User: The target is the bacterial Peptidase S12 Pab87-related C-terminal domain-containing protein.

Target sequence: MGTLLGFDYSKPPASPAPASKNSAYLGRYTNDFFGEISVVEKEGGLAIIQGPKKMTFAMKHYDRDTFTYETEGENAVGRSGITFTIGPDGKATQVLVENLNVRGEGAFKRVPDQK

Starting antibody Fv, with heavy (HC) and light (LC) chains each numbered sequentially: VH: QVQLPESGPRLVKPSETLSLTCSVSGESISNFYAIWTWIRQHPGKGLEWIGNINGLGGAYYSPSLKTRLTISIDTSKNQFYLRLNSATAADTAVYYCARIIPVKDEETGLKVLKEVWGQGTTVTVSS VL: DIVMTQSPLSLPVTPGEPASISCRSSQSLVYSNGGSRLDWYLQKPGQSPQLLIYLASNRASGVPDRFSGSGSGTYFTLKISRVEAEDVGVYYCMQYLQKPYTFGQGTKVEIK

Expert: All structures and binding outcomes here are computed, not measured.

User: What happens with HC I35V/N54L plus LC Y31Q/Y96R?

Expert: This candidate is predicted to bind far worse, with no reliable pose. In the starting design, HC I35 and LC Y96 lie against target R103, and HC N54 hydrogen-bonds to the backbone of target F33. Leucine cannot make that bond, and arginine may repel R103, but the effects cannot be separated.

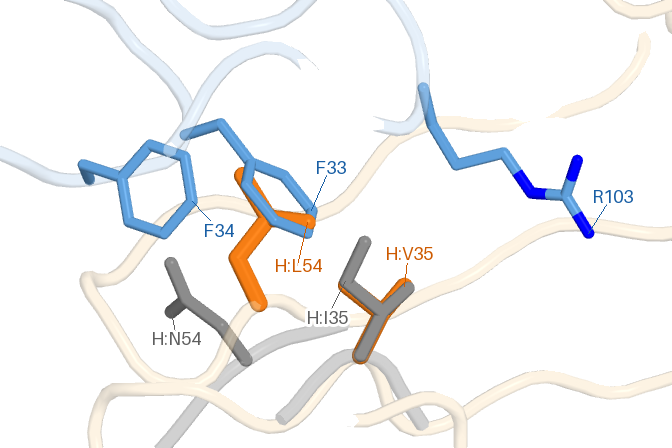
HC N54L/I35V is overlaid on the starting pose near target F33, F34 and R103, with old side chains gray, new ones orange and target residues blue. Here and below, any dashes link polar atoms that lie close in one sampled model; some don't hold up in repeat predictions, and the text doesn't count them.

User: And HC L110R/L113Q with LC Y96F/Y101P?

Expert: The calculation disfavors it and leaves its placement uncertain. Polar side chains replace leucines that touch target M1, G2, L4 and V102, while proline cannot reproduce the hydrogen bonds from LC Y101 to target E105 and the R103 backbone. Either loss could matter.

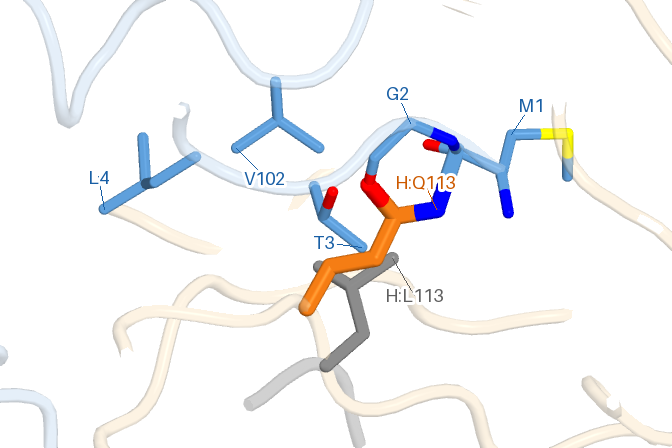
HC L113Q is shown with target M1, G2, T3, L4 and V102.

User: What about HC F32V with LC L55D?

Expert: The pair is predicted to be very damaging, and no dependable pose emerges. HC F32 sits among target F34, Q50, G51, M55 and L100, a site valine probably underfills. Aspartate also puts a charge where LC L55 meets the hydrophobic target L4.

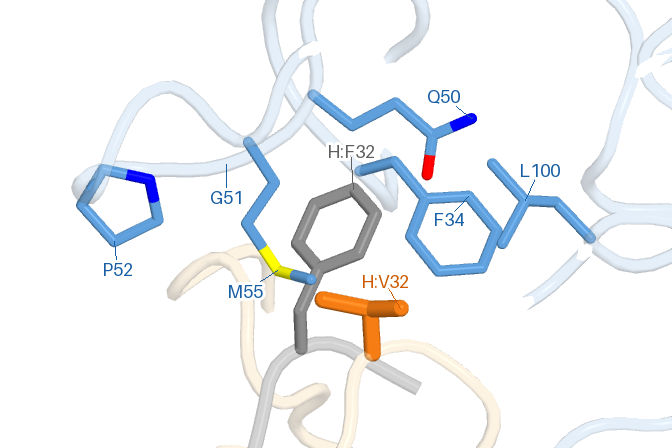
HC F32V appears among target F34, Q50, G51, P52, M55 and L100.

User: LC Y31F alone?

Expert: It is predicted to bind better and becomes the incumbent, the design that further replacements build on. This CDR-L1 tyrosine only grazes target N101, whereas phenylalanine rests against target L96, suggesting that the ring suits a hydrophobic neighbor without its hydroxyl. Elsewhere, HC P102 loses contact with target V102 but gains a backbone hydrogen bond to target N75.

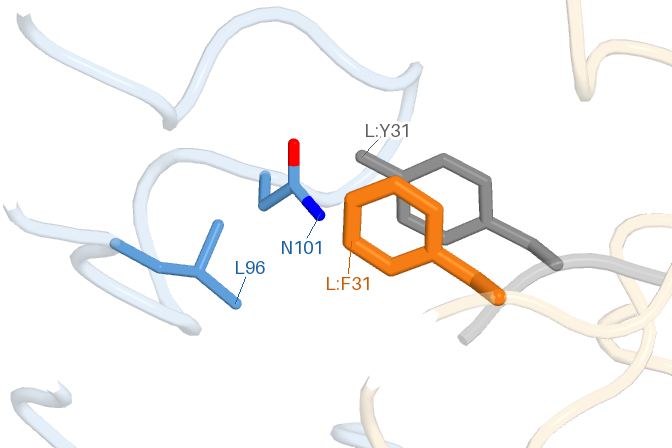
LC Y31F is shown beside target L96 and N101.

User: How does HC F32S fare?

Expert: It is predicted to bind much more weakly. Serine gives up the ring's packing in CDR-H1 and only brushes target F34. The pose shifts, and HC N31 and P102 lose their hydrogen bonds to target N75. The phenylalanine therefore appears to anchor the surrounding interface.

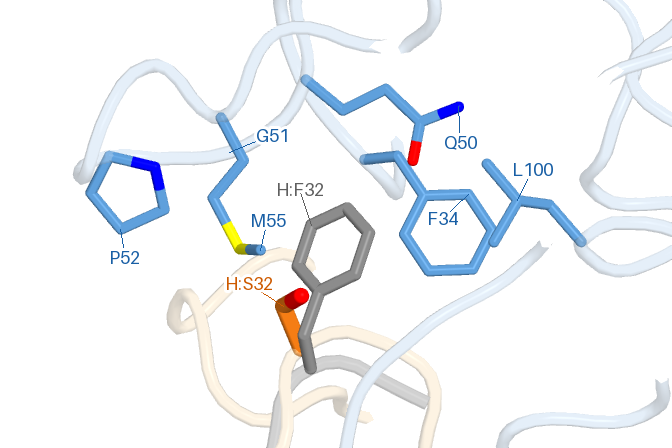
HC F32S is drawn with target F34, Q50, G51, P52, M55 and L100.

User: What about HC L56I/K111I plus LC Y96A/Y101H?

Expert: The set is predicted to be tolerated, without gain, so the incumbent stays. HC I56 still meets target F34 and P52, and HC I111 keeps target V77. Both LC positions largely release target R103; new packing elsewhere, including HC K104 against target V77, may compensate.

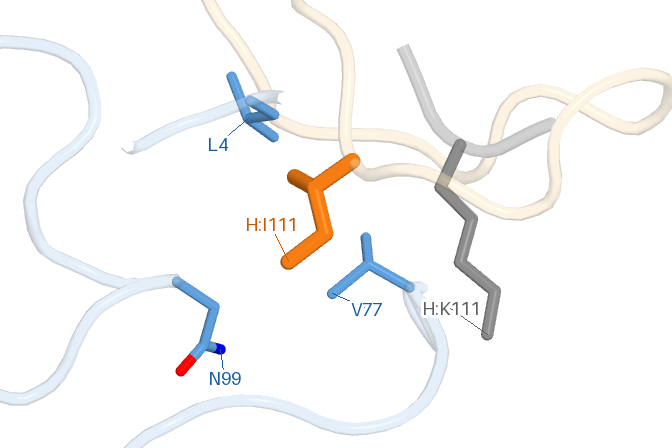
HC K111I is shown near target L4, V77 and N99, with the incumbent overlaid on the new pose.

User: And HC N52G/L113N with LC N33S/L55F?

Expert: This is strongly disfavored by the calculation, which cannot place it with confidence. Glycine removes the HC N52 side chain that touches target F33 and hydrogen-bonds to E105. The other replacements may disturb hydrophobic packing on target L4, L5 and V102, and a hydrogen bond to the L5 backbone.

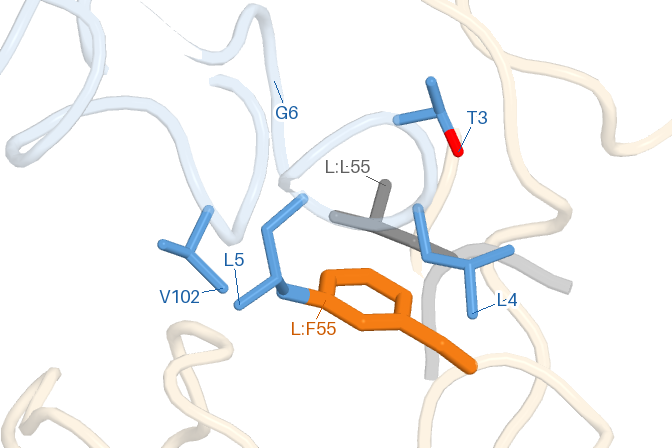
LC L55F appears with target T3, L4, L5, G6 and V102.

User: What does HC N54S/K111Q do?

Expert: It is predicted to bind more tightly, and both replacements carry forward. HC S54 keeps the hydrogen bond to the target F33 backbone with a shorter side chain. HC Q111 retains target V77 but loses A76, and LC L55 regains target L4. These small contact changes do not clearly explain the gain.

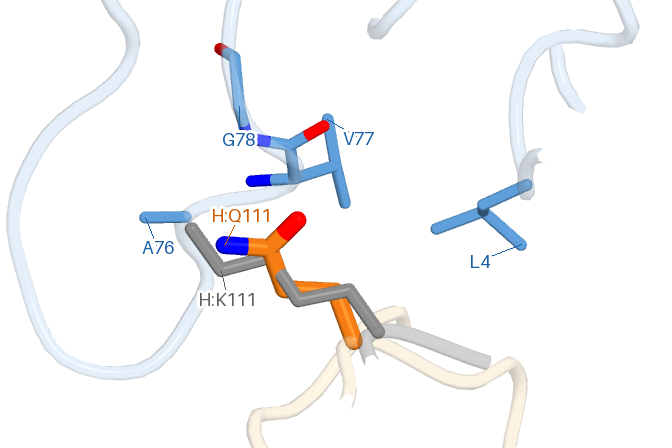
HC K111Q is shown near target L4, A76, V77 and G78.

User: HC Y33H?

Expert: That replacement is predicted to be very harmful. The CDR-H1 tyrosine contacts target M55, N75 and L100, while histidine no longer reaches M55. A smaller, more polar ring probably covers this partly hydrophobic patch poorly.

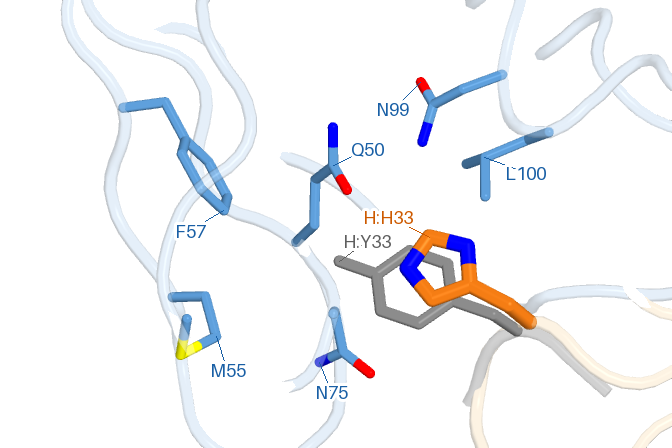
HC Y33H is drawn among target Q50, M55, F57, N75, N99 and L100.

User: How about HC I100L with LC G35D?

Expert: They are predicted to be harmless but no better, so neither is kept. HC L100 loosens the contact with target R103, and LC D35 only skims target L4. HC Q111 gains a hydrogen bond to the target N99 backbone while HC N52 loses its bond to target E105, so the changes may cancel.

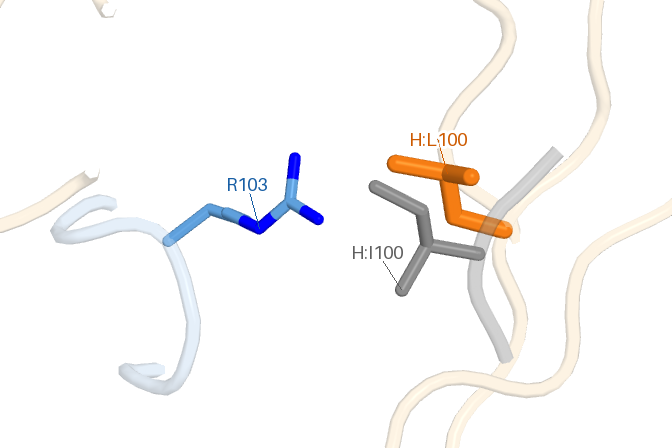
HC I100L is shown beside target R103.

User: And HC F32M/I35T/L113V plus LC D39A?

Expert: This candidate is predicted to bind worse. Alanine removes the LC D39 salt bridge to target R103, which HC T35 also stops touching, although HC V113 now reaches it. HC M32 picks up target F57 but leaves F34, G51 and L100, and the pose shifts. Losing the ring and the charge pair may both contribute.

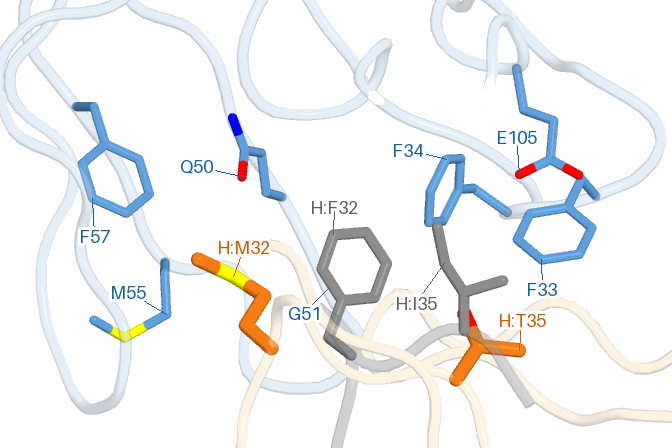
HC F32M/I35T appears with target F33, F34, Q50, M55 and F57.

User: What about HC G58S?

Expert: Binding is predicted to be far worse. Where the CDR-H2 glycine hardly reaches the target, serine hydrogen-bonds to the target D32 backbone and presses against F33. However, HC N52, P102 and L113 lose contacts with target E105, V77 and L4, respectively. Those losses may outweigh the new bond.

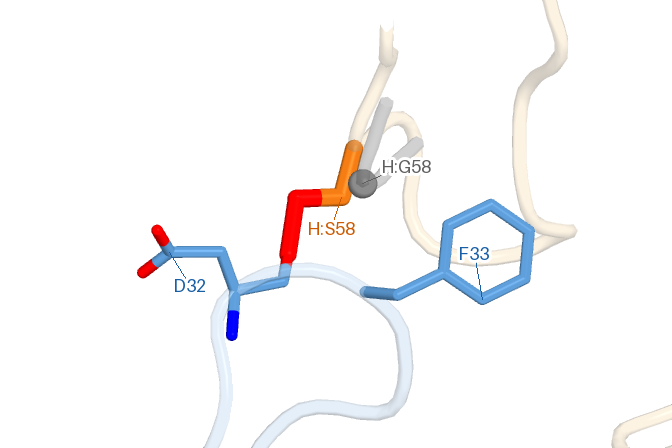
HC G58S is shown with target D32 and F33.

User: HC I100V/Q111K?

Expert: The pair is predicted to bind more weakly. The shorter valine nearly loses target R103, while lysine keeps target V77 and adds packing and a backbone hydrogen bond with L4. The tolerated candidate containing HC I100L also loosens the R103 contact, so that alone is an incomplete explanation.

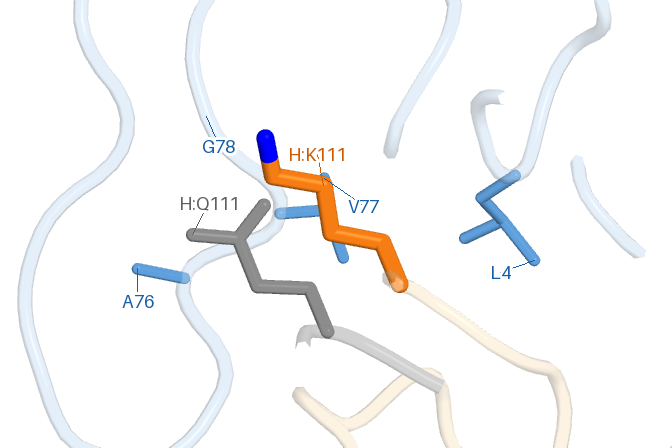
HC Q111K is drawn near target L4, A76, V77 and G78.

User: What happens with HC S54D/E115R plus LC N33Q/Y96N?

Expert: The combination is predicted to be severely damaging and yields no trustworthy pose. HC E115 forms a salt bridge with target R103, so arginine plausibly turns attraction into repulsion. The other replacements may also upset contacts with target F33, L5 and R103.

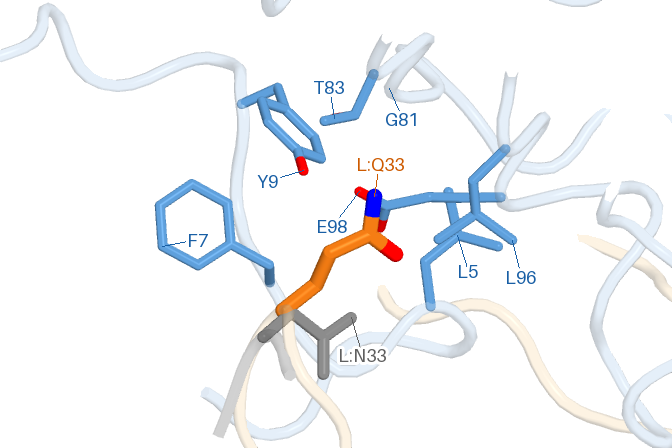
LC N33Q is overlaid on the incumbent's pose near target L5, F7, Y9, L96 and E98.

User: And HC F32L/S54M with LC N33Y/Y96Q?

Expert: The calculation heavily disfavors it, leaving the new contacts unresolved. It removes aromatic rings facing target F34 and R103, and replaces small polar residues that hydrogen-bond to the target backbone at F33 and L5. Bulkier side chains may fit poorly so close to the backbone.

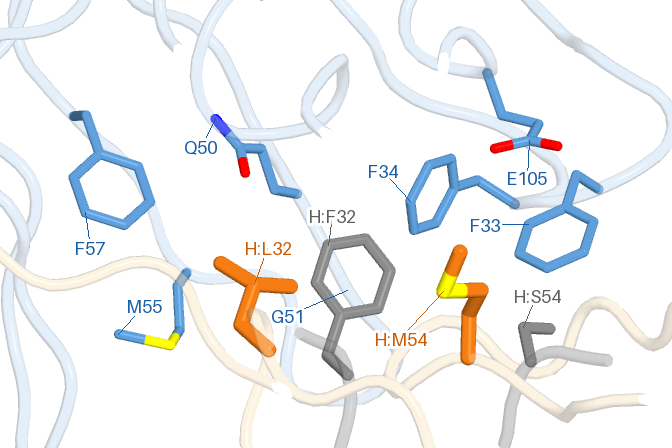
HC F32L/S54M appears with target F33, F34, Q50, M55 and F57.

User: How about HC L56I/G58S/I101V with LC V30R?

Expert: This set is predicted to be advantageous and becomes the incumbent. HC I56 keeps target F34 and P52, and HC S58 again bonds to the target D32 backbone. HC V101 lets go of target N75, neighboring HC P102 gains target N99, and LC R30 makes no lasting contact. Since HC G58S alone is strongly disfavored, its companions seem to accommodate or offset it, though the contacts do not show how.

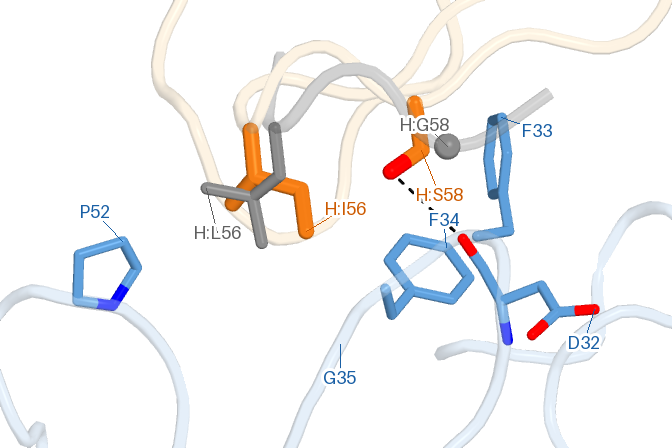
HC L56I/G58S is shown with target D32, F33, F34, G35 and P52.

User: What does LC Y101M do?

Expert: It is predicted to bind far more weakly. Methionine still lies against target R103, while HC P102 loses target N99 and HC Y60 gains target D32. These contacts hardly explain so large a drop. A ring may matter at this CDR-L3 position, since histidine is tolerated in an earlier combination.

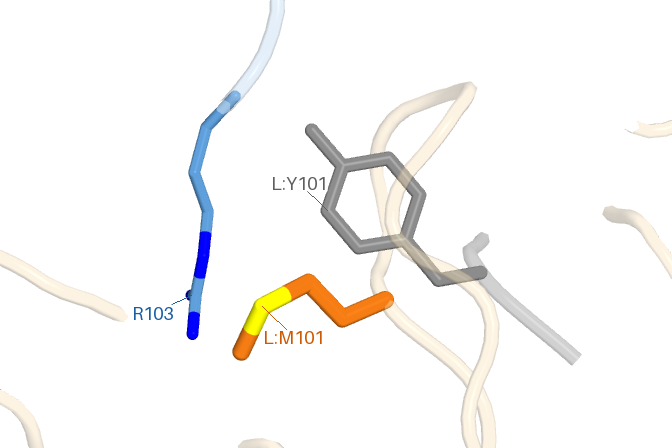
LC Y101M is drawn beside target R103.

User: Which design is best overall?

Expert: The incumbent, carrying HC N54S/L56I/G58S/I101V/K111Q and LC V30R/Y31F, is predicted to bind far better than the start, with a confidently modelled interface.

Its sequence: VH: QVQLPESGPRLVKPSETLSLTCSVSGESISNFYAIWTWIRQHPGKGLEWIGNISGIGSAYYSPSLKTRLTISIDTSKNQFYLRLNSATAADTAVYYCARIVPVKDEETGLQVLKEVWGQGTTVTVSS VL: DIVMTQSPLSLPVTPGEPASISCRSSQSLRFSNGGSRLDWYLQKPGQSPQLLIYLASNRASGVPDRFSGSGSGTYFTLKISRVEAEDVGVYYCMQYLQKPYTFGQGTKVEIK

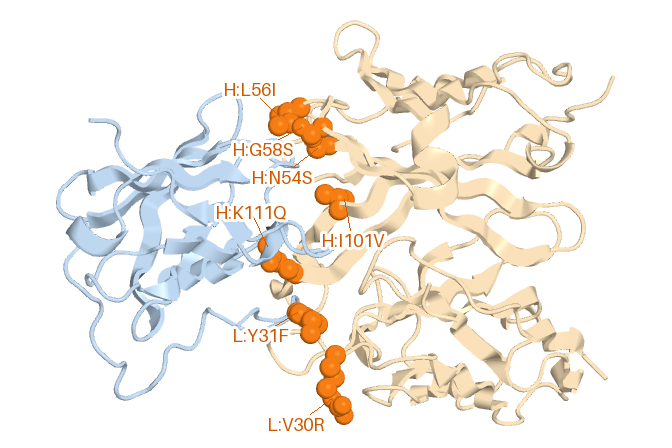
The whole final complex shows the target in pale blue, the binder in pale orange and the side chains that differ from the start as orange spheres.

User: What does this target want from a binder?

Expert: The predictions favor large aromatics at HC F32 and Y33, covering the target patch around F34, M55 and L100. They also favor surrounding target R103 with the acids HC E115 and LC D39 and the ring of LC Y101, although the evidence for the acids comes only from combined replacements.

Near target F33, the favored designs use a small hydrogen-bonding residue at HC 54 and a branched hydrophobe at HC 56. Phenylalanine is preferred to tyrosine at LC 31, and HC Q111, beside target V77, is favored together with HC S54.

The calculations argue against shrinking the CDR-H1 aromatics, removing the ring at LC 101, or adding positive charge near target R103, and more tentatively against polar residues at HC 113. An extra hydrogen bond does not guarantee better predicted binding: HC G58S is favored only alongside other replacements.